Mutating a minibinder against a Galactobacter ASCH domain-containing protein

Our target is an ASCH domain-containing protein from Galactobacter.

Target sequence: MTEAELATLPVSEFAFPGPLRDQLVAAILDGSKTTTASLFEQYQVPGEELPQAARLEAVIDSEGRRVAAIETTQVLVVPLGQVPLEHAIAEGEGYTSVAEWRAGHERFWTSAELATELGHTPQLSDSTMVVLETFRVV

Starting binder: SSEAKELVEEIVNIFAENPIDVSGGISEELYELLKETWEEKKKVDEDPSKITEEDIEKLKEIIEKLKEIIANQ

Computed backbone of the complex, before any changes:
């Protein structure tokens, strides 16, 4: 994809700028990260839409530079207690179990930053609905 | 109430047994059912004593509609 084409895409932000975003962006670029997860309730925020297959987005680094384009290829809605190991591994963060993945994601989902965006701290349990996305670098 | 918790658990089990692929977009009906489930679950989790008979009937209606959607897939 050309630099001009990349400049026209909506931005996809992975985490907040800083070391975590740098880690996630690097994993996208090296191919080890092909999935991401969000809470269903995040899409209750005005202006947020559920992802769909074929959606193209530009990945930005911590400096706001567009470094890759990704295409959404699959979207699933599942309970948090049913997230498969395959998804957790493909998050590209070095997880070797769903428990490790879940602990990391619950820390992010209960962070002060996300609570500010949502207006409350999410209540998390096995029954919490999550949105699993699969994507590829194009 | 314990009935409301059981109904929320039943809805969640339906989704666990029937993972919903929304890659092509989510239907308005399914999206609304997910949203209503989230709203009812939030009420149950915050204060079960505030759950009304209307909430119970809504949860039962969600289950019935979900089963119909799944049967038509």
């Amino acid at each position: 994809m050309t630099e001009a084409e990349l400049a026209t895409l909506p931005v996809s932000e992975f985490a907040f700028p800083g070391p975590l975003r740098d880690q996630l962006v690097a994993a996208i670029l090296d191919g080890s990260k092909t999935t991401t997860a969000s809470l269903f309730e995040q899409y209750q925020v005005p202006g947020e839409e559920l992802p769909q297959a074929a959606r193209l987005e530009a990945v930005i680094d911590s400096e706001g530079r567009r470094v890759a384009a990704i295409e959404t290829t699959q979207v699933l809605v599942v309970p948090l207690g049913q997230v498969p190991l395959e998804h957790a591994i493909a998050e590209g963060e070095g997880y070797t179990s769903v428990a490790e993945w879940r602990a990391g994601h619950e820390r992010f989902w209960t962070s002060a930053e996300l609570a500010t965006e949502l207006g409350h701290t999410p209540q998390l349990s096995d029954s919490t609905m999550v949105v699993l996305e699969t994507f590829r670098v194009v | 109430s314990s009935e409301a918790k059981e109904l929320v658990e039943e809805i969640v089990n339906i989704f666990a047994e029937n993972p919903i692929d929304v890659s092509g977009g989510i239907s308005e009906e399914l999206y609304e059912l997910l949203k209503e489930t989230w709203e009812e679950k939030k009420k149950v989790d915050e204060d079960p004593s505030k759950i009304t008979e209307e909430d119970i009937e809504k949860l039962k209606e969600i289950i019935e509609k979900l089963k119909e959607i799944i049967a038509n897939q």

Every structure and binding effect here is computed rather than measured.

Round 1. Grafting K58E onto the starting binder leaves its predicted grip on the target about the same. Position 58 sits on the binder's third helix, where neither lysine nor glutamate keeps in touch with the target. Elsewhere, binder K41 loses its hydrogen bond to target S125. The starting design remains the running best.

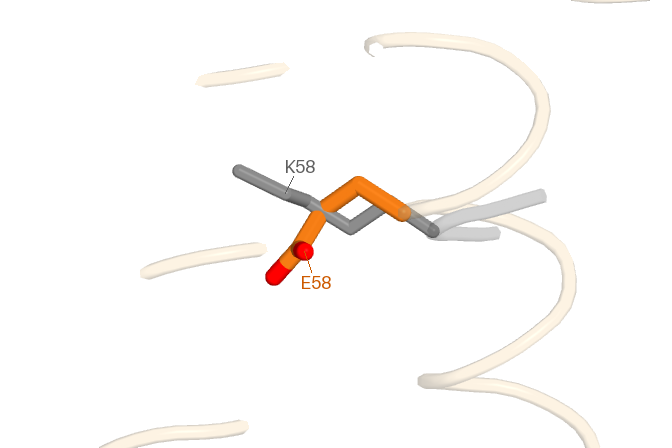
Binder mutation K58E, old side chain gray and new orange, with no target residue (otherwise blue) near enough to draw. The close-ups each come from a single predicted structure, whose polar contacts are dashed; the text follows the consensus of the predictions, so the two can differ.

Round 2. Our calculations indicate that V12L/A16S/K41R disfavors complex formation. On the first helix, leucine keeps valine's contacts with target P79 and S127, and serine adds a hydrogen bond to target Q82. On the second, arginine bonds to target S127 but misses S125. Binder D45 gains a bond to target S127, while binder Y31 loses its bond to target Q44. We cannot single out a culprit, and none of these mutations is kept.

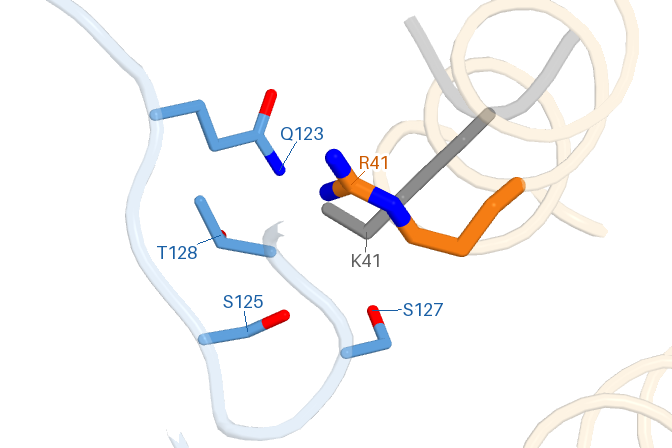
K41R beside target Q123, S125, S127 and T128.

Round 3. Next comes V12N/V22F/D45Y. Predicted verdict: a large loss, with no reliable placement of the binder. In the running best, binder V22 lies in a loop, pairing its backbone with target V75 and nestling against V75 and V77. Phenylalanine may be too bulky there, but the two helix mutations could also be responsible. We keep the starting design.

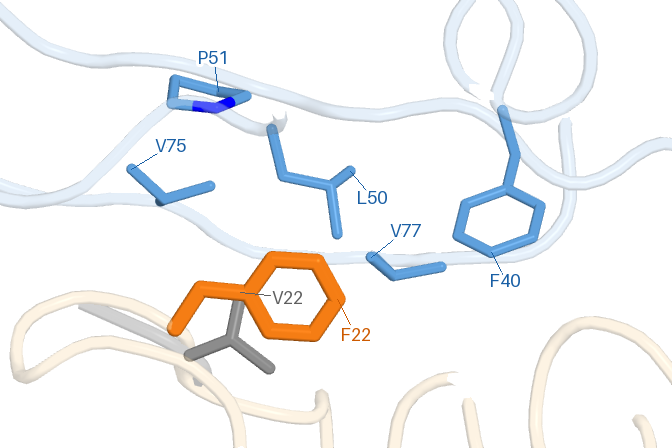
V22F with target F40, L50, P51, V75 and V77.

Round 4. If V12Q/G24Y/Y31N is tested, it should come out behind the running best. Glutamine bonds to the backbone of target D126, and the new loop tyrosine meets target A53. But on the second helix, binder Y31 lies against target F40 and L50 and hydrogen-bonds to Y43 and Q44, whereas asparagine only grazes F40 and Q44. Losing that ring plausibly outweighs the additions, and the set is dropped.

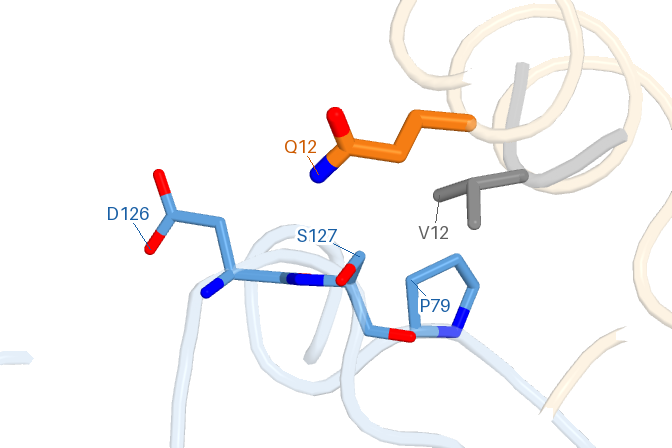
V12Q near target P79, D126 and S127.

Round 5. Grafting D45Q onto the running best improves its predicted grip. On the second helix, aspartate just brushes target Q123, and glutamine brushes Q123 and S125. Binder Y31 and K41 actually lose hydrogen bonds, so the contacts don't explain the gain. Perhaps removing a negative charge suits this acidic target. We carry D45Q forward.

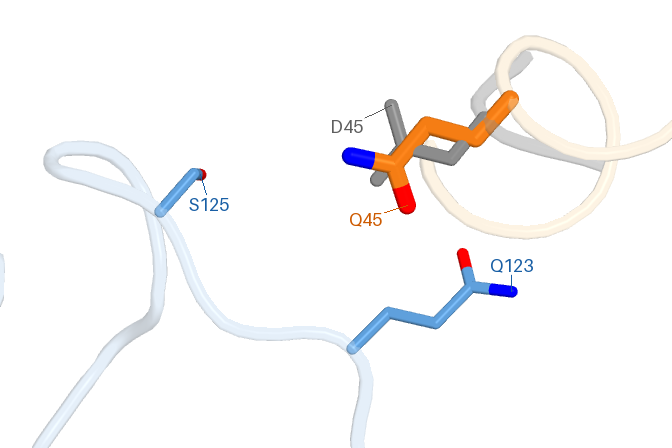
D45Q with target Q123 and S125.

Round 6. Our calculations indicate that V12H is roughly neutral toward complex formation. Histidine preserves the contacts with target P79 and S127 and extends to D126, while binder K41 gains a bond to the backbone of target S127. There seems to be room for a ring here, though it brings no clear benefit. Valine stays.

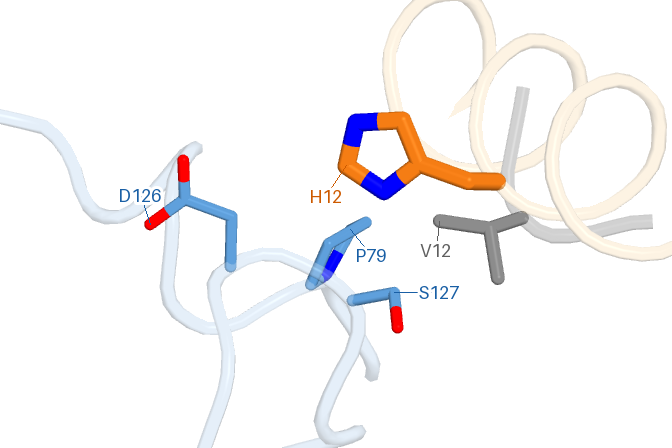
V12H beside target P79, D126 and S127.

Round 7. Now take A16N. Predicted verdict: a loss. Both side chains rest against target Q82, but binder V12 loses touch with target P79, and binder L34 with target M129. The larger asparagine may nudge the helices away from these nonpolar partners. We keep alanine.

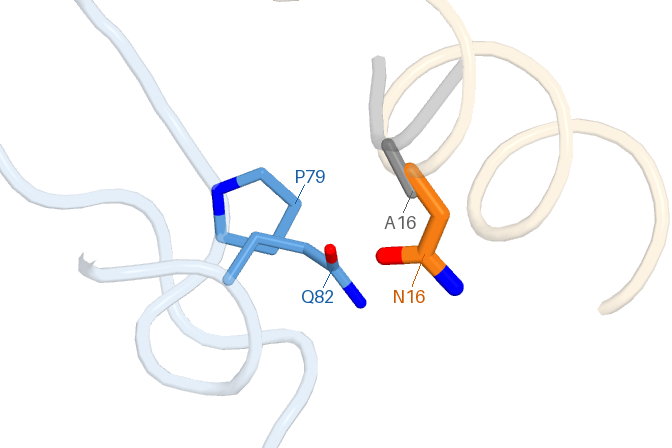
A16N with target P79 and Q82.

Round 8. If D21A is tested, it should fall far behind the running best. This loop aspartate leans on target L76, which alanine hardly reaches. Next door, binder V22 loses target V77, and binder S23 loses hydrogen bonds to the backbones of target A53 and V75. New contacts from binder P19 and W38 don't make up for it. Aspartate probably helps hold the loop in shape, and it stays.

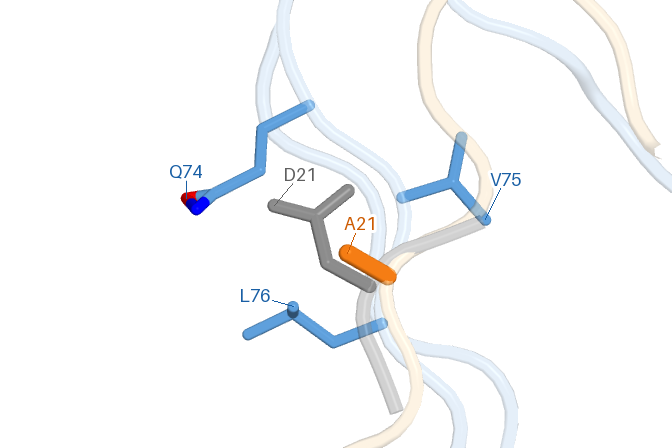
D21A alongside target Q74, V75 and L76.

Round 9. Grafting V12N onto the running best loosens its modelled grip. Asparagine still meets target S127 but gives up P79, and among other shifts, binder K41 loses its bond to target S127. A small polar amide is probably a poor partner for proline's nonpolar ring. The mutation is discarded.

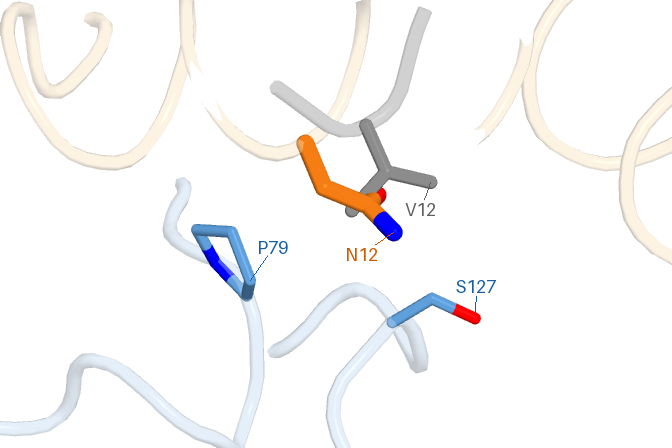
V12N near target P79 and S127.

Round 10. Our calculations indicate that Y31L/K35E strongly disfavors complex formation. Leucine retains target F40 but loses tyrosine's contact with L50 and its hydrogen bond to the Y43 backbone. One helical turn along, glutamate only skims target F40 and Q44, as lysine does, and adds negative charge. Either mutation could hurt, though round 4 also points toward the tyrosine. Neither is kept.

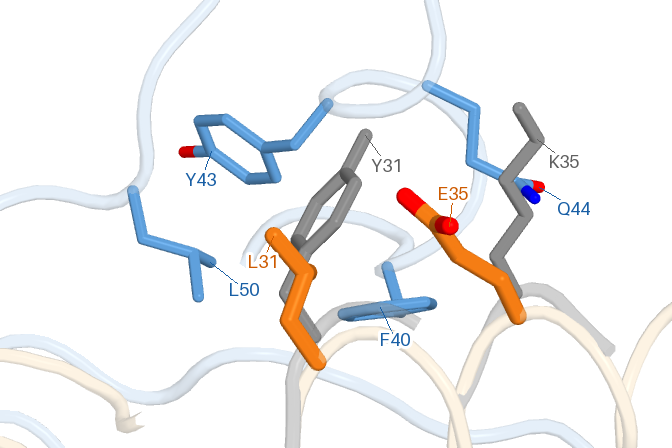
Y31L/K35E with target F40, Y43, Q44 and L50.

Round 11. Consider V12H/I26P. Predicted verdict: a gain. Histidine again adds target D126, and proline takes over the loop's contact with target L50. Other contacts shuffle: binder Y31 regains its bond to target Q44, for instance, while binder F15 loses target M129. Since V12H alone is neutral, proline appears to make the difference, by itself or with histidine, perhaps by stiffening the loop. Both go forward.

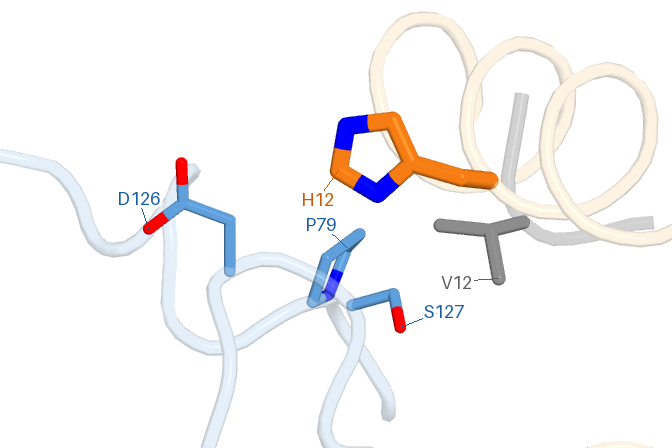
V12H among target P79, D126 and S127.

Round 12. If K58E is tested on this new background, it should come out about level with the running best. Once again, neither side chain makes lasting contact with the target, so the charge here seems to matter little. Lysine stays.

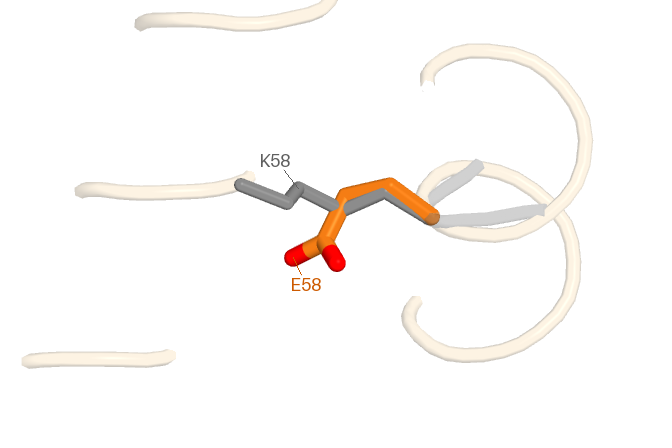
K58E, with no target residue close enough to show.

Round 13. Grafting H12W/D21A/G25T onto the running best greatly loosens its predicted grip. Tryptophan keeps histidine's partners, but both mutated loop positions fall out of contact. Binder V22 loses target V77, and binder S23 loses its backbone pairing with target A53 and V75. This echoes round 8 and makes D21A the leading suspect, without clearing the others. We drop all three.

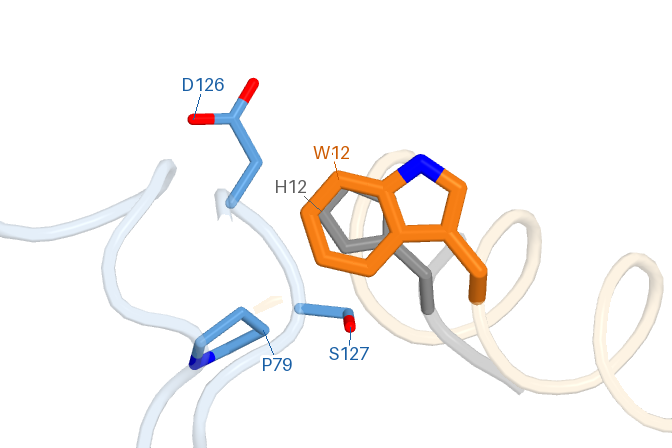
H12W beside target P79, D126 and S127.

Round 14. Our calculations indicate that S23T/Q45N is about neutral toward complex formation. Threonine, which shares serine's hydroxyl, reproduces its bonds to target A53 and V75 and its contact with Q74. Asparagine remains an uncharged amide on the fringe, near target Q123. Such conservative swaps seem tolerated, but the running best stands.

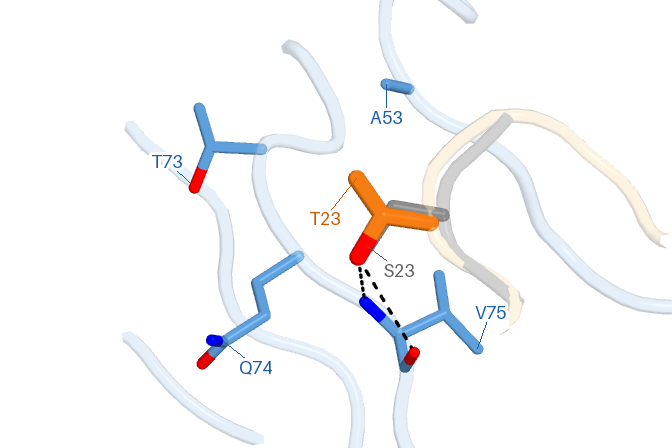
S23T with target A53, T73, Q74 and V75.

Round 15. We turn to V22I/L34K. Predicted verdict: a large loss, with no trustworthy bound arrangement to inspect. In the running best, L34 on the second helix sits against target F40 and M129, so lysine would likely bury a charge in a greasy patch. Isoleucine might also crowd the loop against target V75 and V77. Neither goes forward.

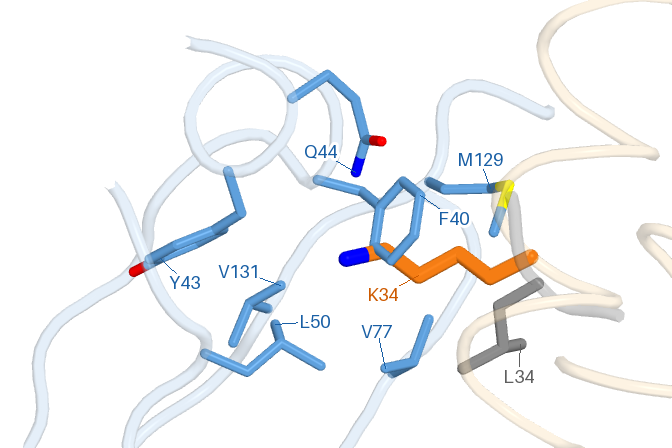
L34K laid onto the earlier design's pose, with target residues including F40, V77 and M129.

Round 16. If K35Y/K41M/I70V is tested, it should come out ahead of the running best. Tyrosine settles against target F40 and Q44, which lysine scarcely reaches. Methionine trades a bond to the backbone of target S127 for contact with M129, and binder H12 gains hydrogen bonds to target Q82 and S127. Position 70, on the third helix, stays clear of the target. Better nonpolar coverage is a plausible reason, but we cannot divide the credit. All three are kept.

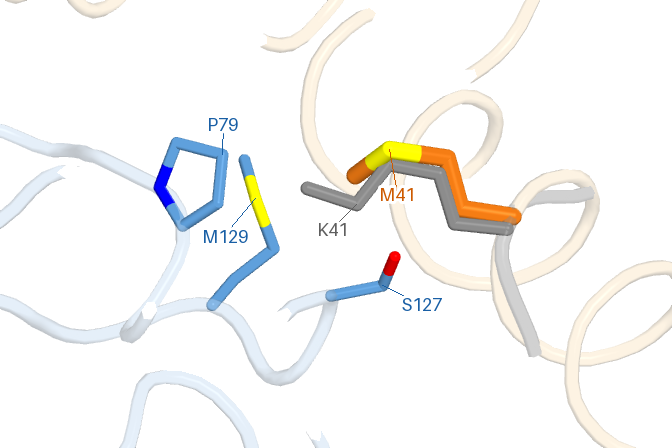
K41M with target P79, S127 and M129, the old binder laid onto the new pose.

The best design overall thus carries V12H/I26P/K35Y/K41M/D45Q/I70V. It is predicted to bind far better than the start, and its interface is modelled with confidence.

Final binder: SSEAKELVEEIHNIFAENPIDVSGGPSEELYELLYETWEEMKKVQEDPSKITEEDIEKLKEIIEKLKEIVANQ

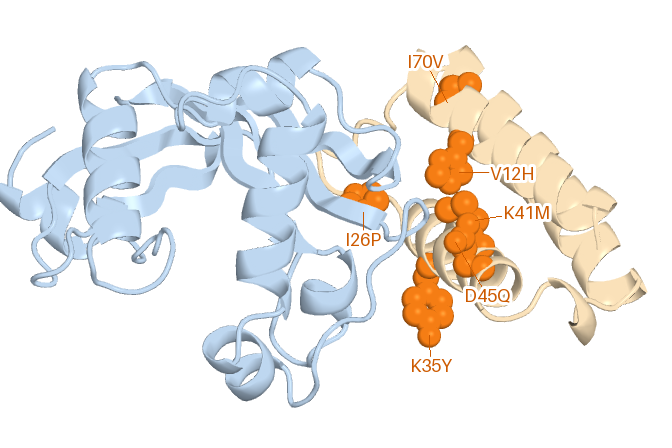
The whole final complex, target pale blue and binder pale orange, with side chains that differ from the start as orange spheres.

So what does this target want? The predictions favor a loop that pairs with its exposed strand, with the backbones of binder I20, V22 and S23 bonding to target V77 and V75, and to nearby A53. Within that loop, they favor aspartate at 21, accept serine or threonine at 23, and favor proline at 26, at least alongside H12. Valine is the safest choice at 22, although larger residues appear only in combinations.

On the binder's second helix, they favor aromatic and nonpolar side chains over target F40, L50 and M129. Binder Y31, L34, Y35, W38 and M41 supply that cover, followed by a neutral amide at 45. On the first helix, they favor valine or histidine at 12, against target P79, and a small alanine at 16, against target Q82. Binder F15 and W38 make broad contact but are never varied.

The predictions argue most directly against alanine at binder position 21 and asparagine at 12 or 16. With less certainty, since those mutations come in groups, they also argue against removing the tyrosine at 31 or placing a charge at 34.